# Editing a nanobody against aspartate aminotransferase

This site on a gammaproteobacterial aspartate aminotransferase mixes greasy and charged chemistry. Its helices present leucine and methionine among lysine, histidine and glutamates, and a loop adds further acids. A binder has to cover the nonpolar surface while leaving nearby charges with partners or access to water.

Target sequence: MTLNFAKSGENELTEMRERIKKMRHLFVQLLKEYGAEQDFSFIIEQNGMFSFSGLTGEQVDRLKEEFAIYAVRSGRINVAGITEDNIHYLCESIVKVL

Starting nanobody: QVKLEESGGGSVQTGGSLRLTCAASGRSIIGYAMGWFRQAPGKEREFVSGINWFGETLGYADSVKGRFTISRDNAKNTVDLQMNSLKPEDTAIYYCAAARGIEGVDRPERYLYWGQGTQVTVSS

Backbone model:
């Protein structure tokens, strides 16, 4: 057992937090690039790993029915589930229902 | 529309180095994965290297590993390919391309925007 075992675990958590933070920044930037007029900067300042809650129930229904985008809980979209492969489609779809 | 323009091509001797630059304009390449491809005469376009938005390498073709390095500068809106220890078989037109995701980064059909290409010629 090495002295660095706990340090390795902390490095993985730090890397995960930084990737989620970068993903939040990219998400907000792409919403703007796709034409969102609303200010979603609050997403960058969220603590923890999860949730975008700037949508109404009607907007959530449209995302599900028109774009096959499913909210996780209480109409929220889990930011940790956003990937480089889905983020453009997600942001473009959100802007269309705003 | 993202417009991509390659530069830095030219002729070098075997063992030489070149640095290719792909400059993007029109719109930012924010959120795009970027790739370099090449096409030698009489051959199909082949993957050389890819890089995601965060600057993480998505791979290299086996034929260029250890000799080529891809990098990205989001502030300049550019992607570079540093080519060292060049060989005659590296002779090709080199293309820069952009994709909206990292799945299938080695497949040309995944890319939405392409540059016009820059010629690299490596003589013996």
């Amino acid at each position: 057992m090495t002295l660095n075992f706990a340090k390795s675990g902390e490095n993985e958590l730090t890397e995960m937090r930084e990737r989620i933070k970068k993903m939040r920044h990219l998400f907000v930037q792409l919403l703007k690039e796709y034409g969102a007029e609303q200010d979603f900067s609050f997403i960058i300042e969220q603590n923890g790993m999860f949730s975008f809650s700037g949508l109404t129930g009607e907007q959530v229904d449209r995302l599900k029915e028109e774009f096959a985008i499913y909210a996780v809980r209480s109409g929220r979209i889990n930011v940790a589930g956003i990937t480089e492969d889905n983020i453009h489609y997600l942001c473009e779809s959100i802007v269309k229902v705003l | 529309q993202v417009k991509l323009e390659e530069s830095g091509g030219g002729s070098v001797q075997t063992g030489g180095s070149l640095r290719l630059t792909c400059a993007a304009s029109g719109r930012s390449i924010i959120g795009y994965a970027m790739g370099w491809f090449r096409q030698a005469p009489g051959k199909e376009r082949e993957f050389v290297s890819g890089i995601n938005w965060f600057g993480e390498t998505l791979g290299y073709a086996d034929s260029v590993k250890g000799r080529f390095t891809i990098s990205r500068d989001n502030a300049k809106n550019t992607v570079d390919l540093q080519m060292n220890s060049l060989k005659p078989e590296d002779t090709a037109i080199y293309y820069c391309a952009a994709a909206r995701g990292i799945e299938g980064v080695d497949r040309p059909e995944r890319y939405l925007y392409w540059g016009q290409g820059t010629q690299v010629t490596v003589s013996s």

Every structure here, and every gain or loss in binding, is a computed estimate rather than a measurement. Numbering runs sequentially along each chain, with no antibody scheme. Edits always belong to the binder, whose binding loops are CDR1, CDR2 and CDR3. Each trial begins from the working design, the best one so far.

Trial 1. W53F with I102N is predicted to reduce affinity relative to the starting design. Beforehand, W53 in CDR2 rests on target L26, while I102 in CDR3 lies against target E84 and makes a backbone hydrogen bond to D85. The variant cannot be placed reliably, so lost nonpolar surface is only a possible cause. Neither edit is kept.

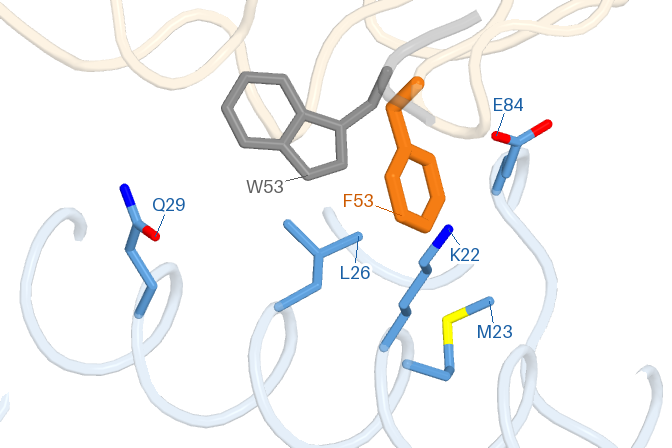
W53F near target K22, M23 and L26, with the old side chain gray, the new one orange and target residues blue. Each close-up shows one of several predicted models, with close polar atoms joined by dashes; the text follows the consensus of the predictions, so the two can differ.

Trial 2. The S28R, I29L, E103S variant is modelled to engage the target far more strongly than the working design. R28 grazes target E33, where serine had no steady contact, and position 29 still has none. S103 keeps the backbone hydrogen bond to target D85 and trades a like-charge approach for another hydrogen bond. Binder F54 also gains packing on target L26. No edit can be credited alone, and all three carry forward.

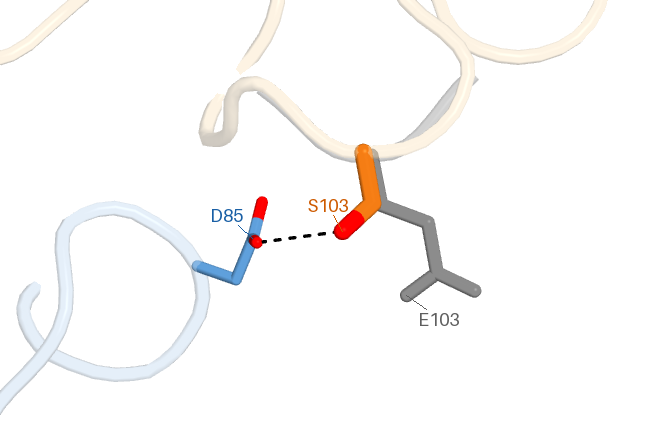
E103S beside target D85.

Trial 3. Given G31H, N52E and F54D, predicted binding drops steeply. In the working design, G31 hydrogen-bonds through the backbone to target H88, N52 hydrogen-bonds to target E84, and F54 lies across target R19, K22, M23, L26 and E84. No dependable pose emerges, plausibly because the ring is gone and two new acids would face E84. The edits are dropped.

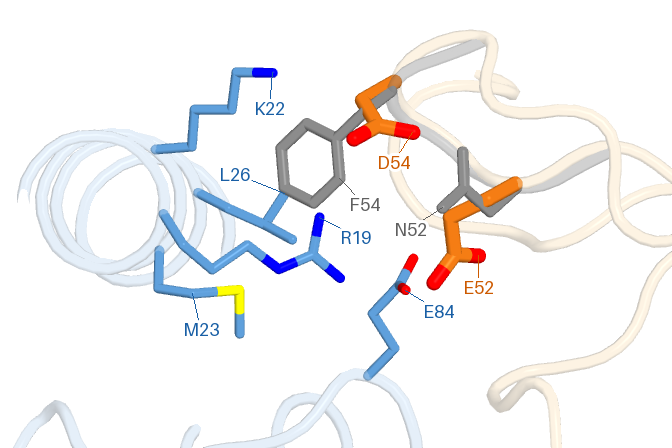
F54D and N52E overlaid on the earlier pose, near target K22, M23, L26 and E84.

Trial 4. Basically, G31A with R100K pushes computed binding far downward. R100 in CDR3 normally hydrogen-bonds to target Y34, leans on H88 and forms a salt bridge with E92. Lysine keeps the charge but lacks arginine's flat, branched tip, and alanine may crowd the backbone's approach to target H88. Without a trustworthy structure, both remain inferences. The working design stands.

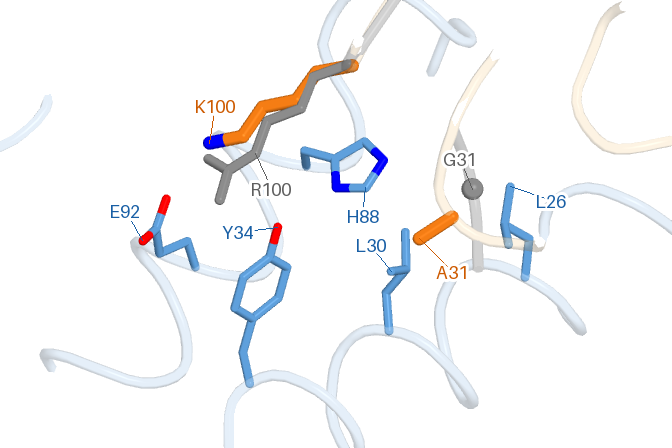
R100K and G31A overlaid on the earlier pose, near target Y34, H88 and E92.

Trial 5. In this model, Y32S with R100K appears to leave the binder much worse at binding. Both original side chains press against target H88, so the edits may strip its support from CDR1 and CDR3 together. The variant's placement is uncertain, and it is set aside.

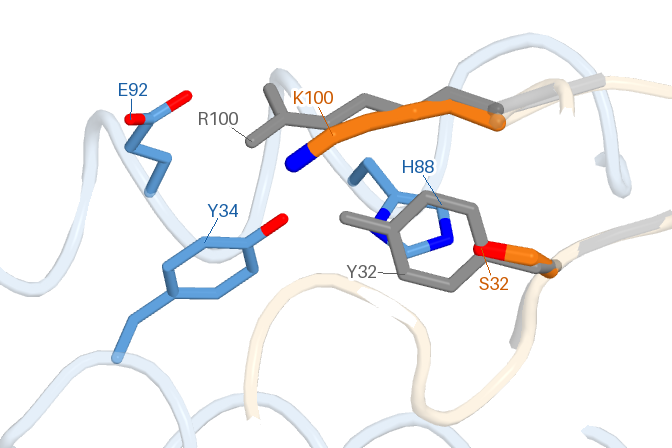
R100K and Y32S laid onto the earlier pose, with target Y34, H88 and E92.

Trial 6. I30T, G31D and W53L together are predicted to reduce affinity greatly. I30 nestles against target L26, Q29, L30 and E33, with binder W53 sharing L26. Smaller side chains could uncover this patch, while aspartate removes glycine's backbone freedom. There is no credible pose to check this against, and nothing carries forward.

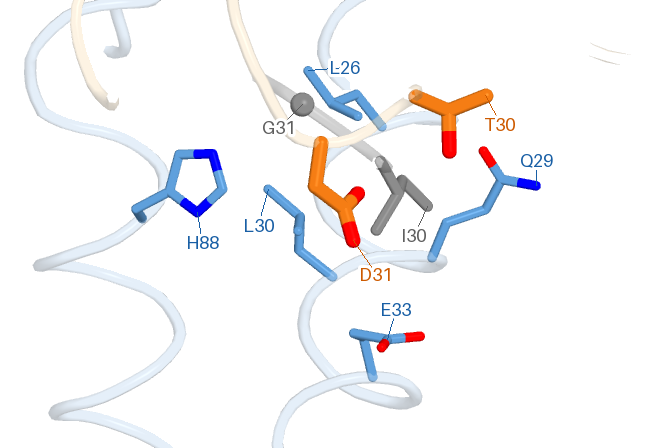
I30T and G31D laid onto the earlier pose, with target L26, Q29, L30, E33 and H88.

Trial 7. The G31Y, F54W variant is expected to engage the target far less strongly than the working design. Both edits add bulk where the binder already meets the target, at H88 and around M23 respectively. Crowding is a reasonable guess, although the new contacts are unresolved. Both edits are discarded.

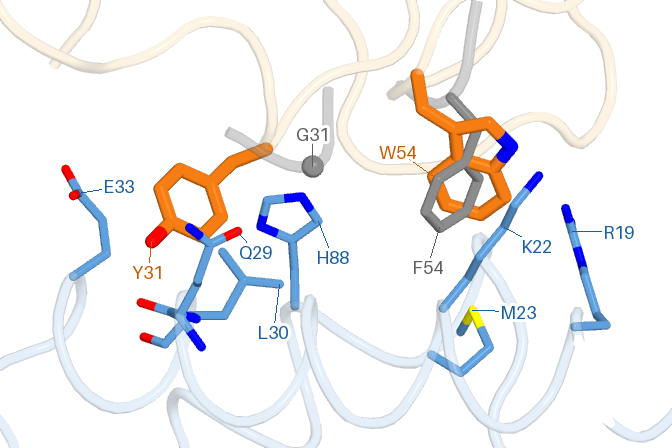
F54W and G31Y superimposed on the earlier pose, near target K22, M23, L30 and H88.

Trial 8. With R27Q, Y32F and G101M, modelled binding falls sharply. Glutamine cannot keep R27's salt bridge to target E33, phenylalanine removes the hydroxyl from the ring on target H88, and methionine adds bulk where G101 only brushes target E84 and D85. Any of these might matter, as the variant has no reliable placement. The working design stays.

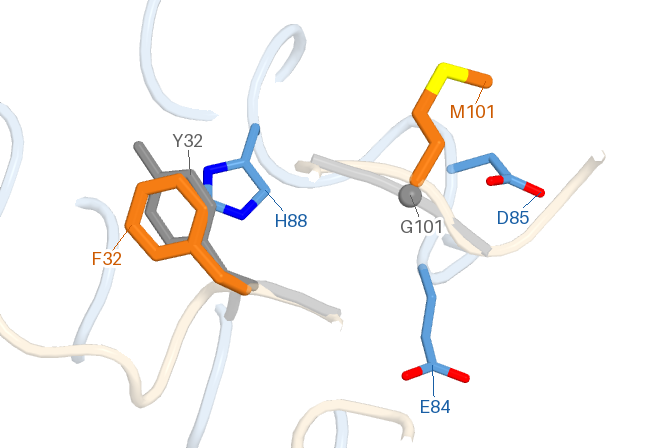
G101M and Y32F superimposed on the earlier pose, near target E84, D85 and H88.

Trial 9. G31S, E56F and I102L push predicted binding far downward. Phenylalanine removes E56's charge from beside target E84, but also forfeits its salt bridge to target R19. The other edits alter residues with backbone bonds to target H88 and D85. No convincing complex emerges to separate these effects, and none of the edits is kept.

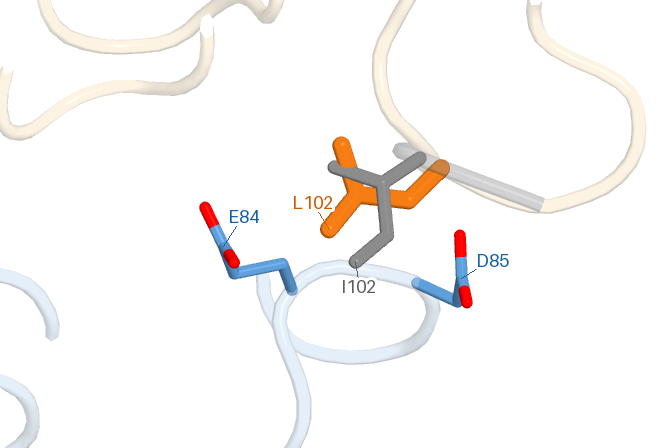
I102L overlaid on the earlier pose, beside target E84 and D85.

Trial 10. In this model, R28V, F54L and G101R leave the binder worse at binding. V28 loses the light touch on target E33. L54 retains target R19 and K22 but gives up M23, L26 and E84, and binder I30 leaves target L30. Meanwhile, binder W53 reaches target K22, M23 and E84, and R101 settles against target D85. These gains apparently fail to cover the losses, so the working design stands.

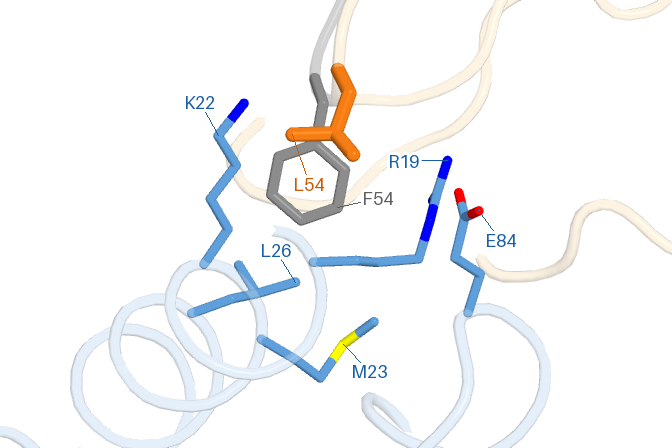
F54L among target R19, K22, M23, L26 and E84.

Trial 11. G31K, R100S and R110K are predicted to reduce affinity severely. Serine is too short to reproduce R100's contacts with target Y34, H88 and E92. Lysine may crowd position 31 or alter the salt bridge that R110 makes with target D85. The variant's pose is unresolved, and the edits are dropped.

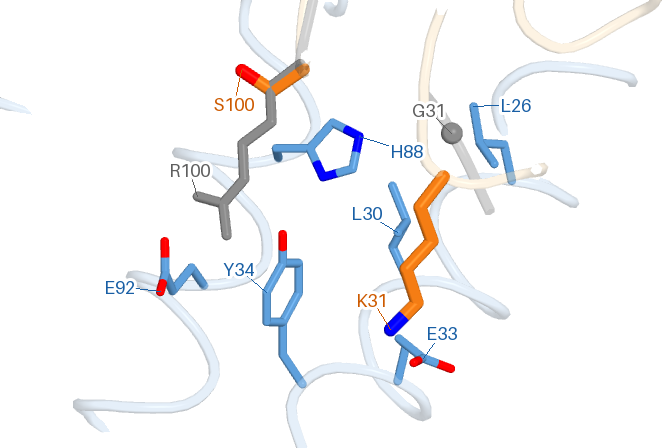
R100S and G31K laid onto the earlier pose, with target L30, Y34, H88 and E92.

Trial 12. The R28W, G101R, S103A variant is computed to engage the target far less strongly. Large side chains replace residues that only skim target E33, E84 and D85, and alanine lacks the hydroxyl that S103 offers D85. With no secure pose, the contacts cannot explain the size of the loss. Nothing is retained.

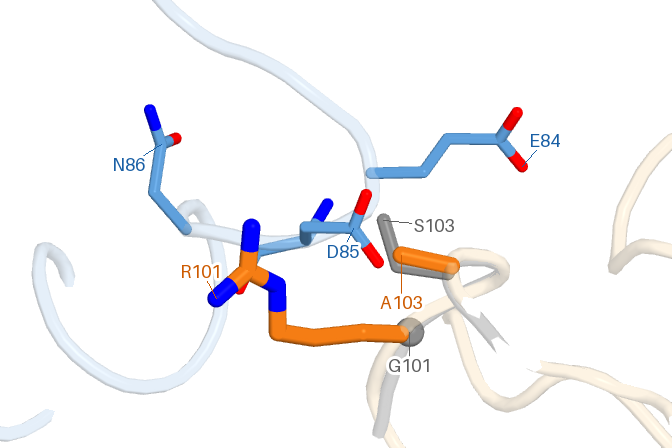
G101R and S103A laid onto the earlier pose, with target E84, D85 and N86.

Trial 13. Given Y32R, F54P and R110H, predicted binding drops a long way. R32 still lies on target H88, but P54 keeps only target K22, and H110 loses the bridge to target D85. Elsewhere, binder R28 reaches target Y34 and E92, I30 takes over G31's backbone bond to target H88, and R100 loses its bond to target Y34. This suggests a shifted interface that cannot make up for the missing contacts. The working design stays.

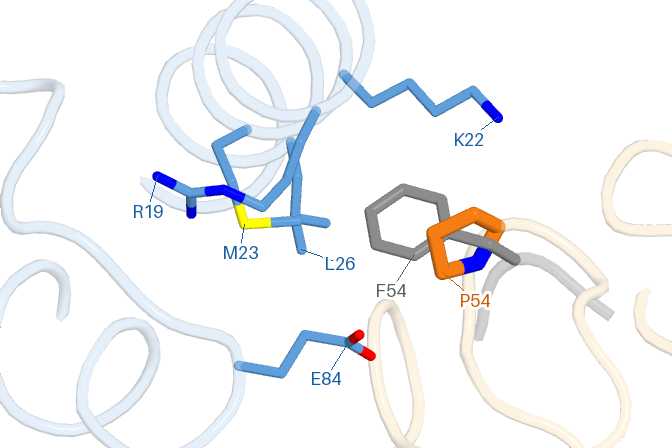
F54P among target R19, K22, M23, L26 and E84.

Trial 14. Basically, F54N with S103A pushes computed binding steeply downward. A small polar amide replaces the ring covering target M23 and L26, and the hydroxyl beside target D85 disappears. Lost packing would fit the leucine and proline results at position 54, but this variant cannot be positioned with confidence. Neither edit is kept.

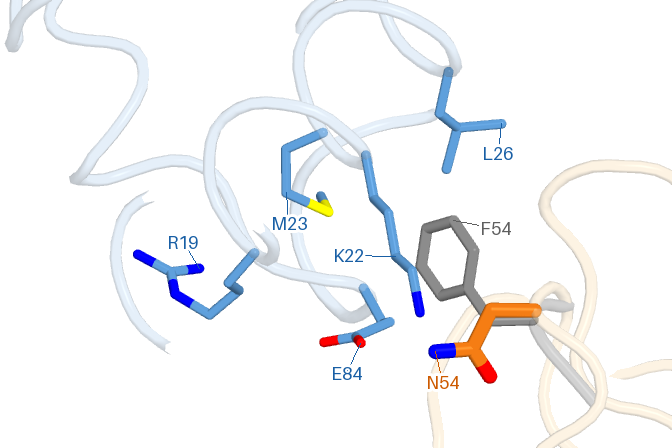
F54N superimposed on the earlier pose, near target R19, K22, M23, L26 and E84.

Trial 15. In this model, I102T with S103E appears to leave the binder better at binding. Threonine, branched like isoleucine, preserves the packing on target E84 and the backbone bond to D85. E103 keeps its own backbone bond to target D85 and lies against it, despite their like charges. Binder E56 switches its salt bridge from target R19 to K22, and F54 also leaves R19. Both edits carry forward. Glutamate's return cautions against crediting trial 2 to charge relief alone.

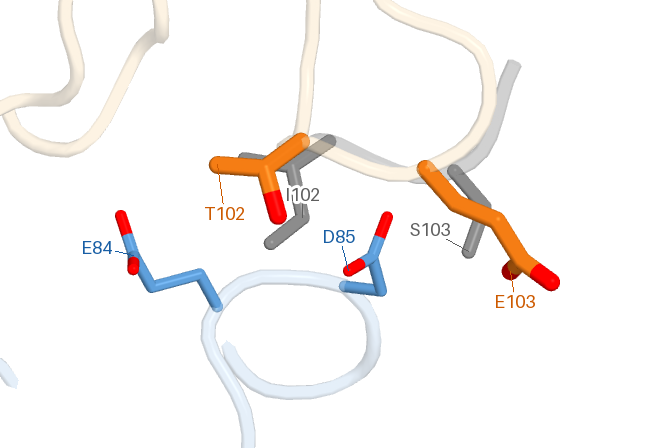
I102T and S103E beside target E84 and D85.

Trial 16. R28M, F54W and R100L, compared with the new working design, are predicted to reduce affinity greatly. Leucine cannot form R100's salt bridge to target E92, methionine removes a positive charge near target E33, and tryptophan may fit poorly around target M23 and L26. No reliable pose tests these ideas, and the edits are discarded.

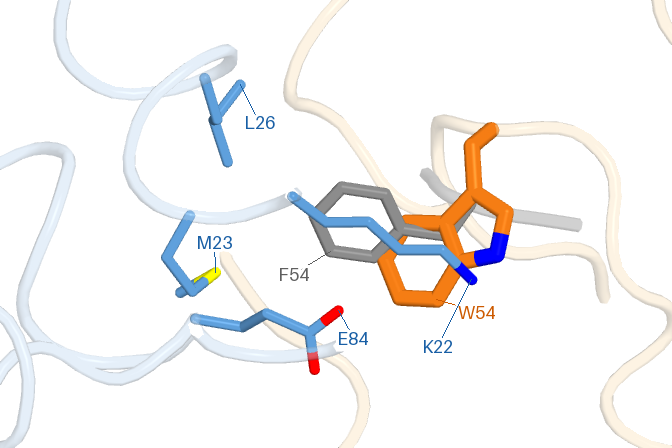
F54W near target K22, M23, L26 and E84.

The best design overall comes from trial 15 and differs from the start by S28R, I29L and I102T. It is predicted to bind far better than the starting nanobody, with moderate confidence in its modelled interface.

Final sequence: QVKLEESGGGSVQTGGSLRLTCAASGRRLIGYAMGWFRQAPGKEREFVSGINWFGETLGYADSVKGRFTISRDNAKNTVDLQMNSLKPEDTAIYYCAAARGTEGVDRPERYLYWGQGTQVTVSS

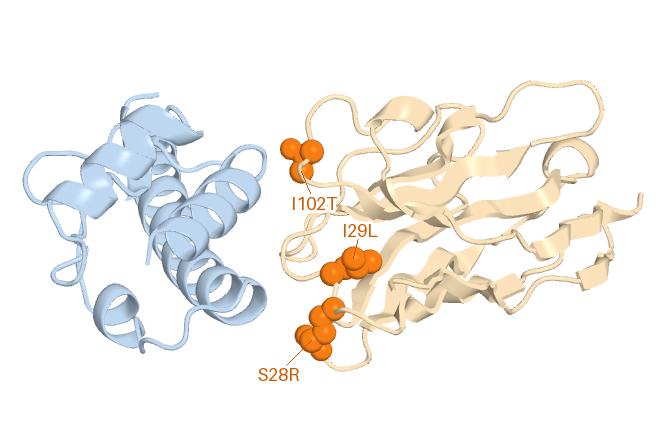
The final complex, with the target pale blue, the binder pale orange and side chains that differ from the start as orange spheres.

What does this target want? Every trial combines edits, so preferences at single positions are inferences. The predictions favor nonpolar cover on the helical face: binder I30 against target L30, W53 on L26, and F54 across K22, M23 and L26. Around target H88 they favor glycine at binder position 31, tyrosine at 32 and arginine at 100, which also pairs with target E92.

At target E84 and D85, the favored design uses a hydrogen bond from N52, backbone bonds at 102 and 103, and a salt bridge from R110. Isoleucine or threonine serves at 102, and serine or glutamate at 103. Binder E56 pairs with a basic target residue, while R28 and L29 accompany the large predicted gain despite little direct contact.

The predictions argue against adding a side chain at 31, exchanging F54 for something smaller, larger or polar, and replacing R100 or R110, even with lysine.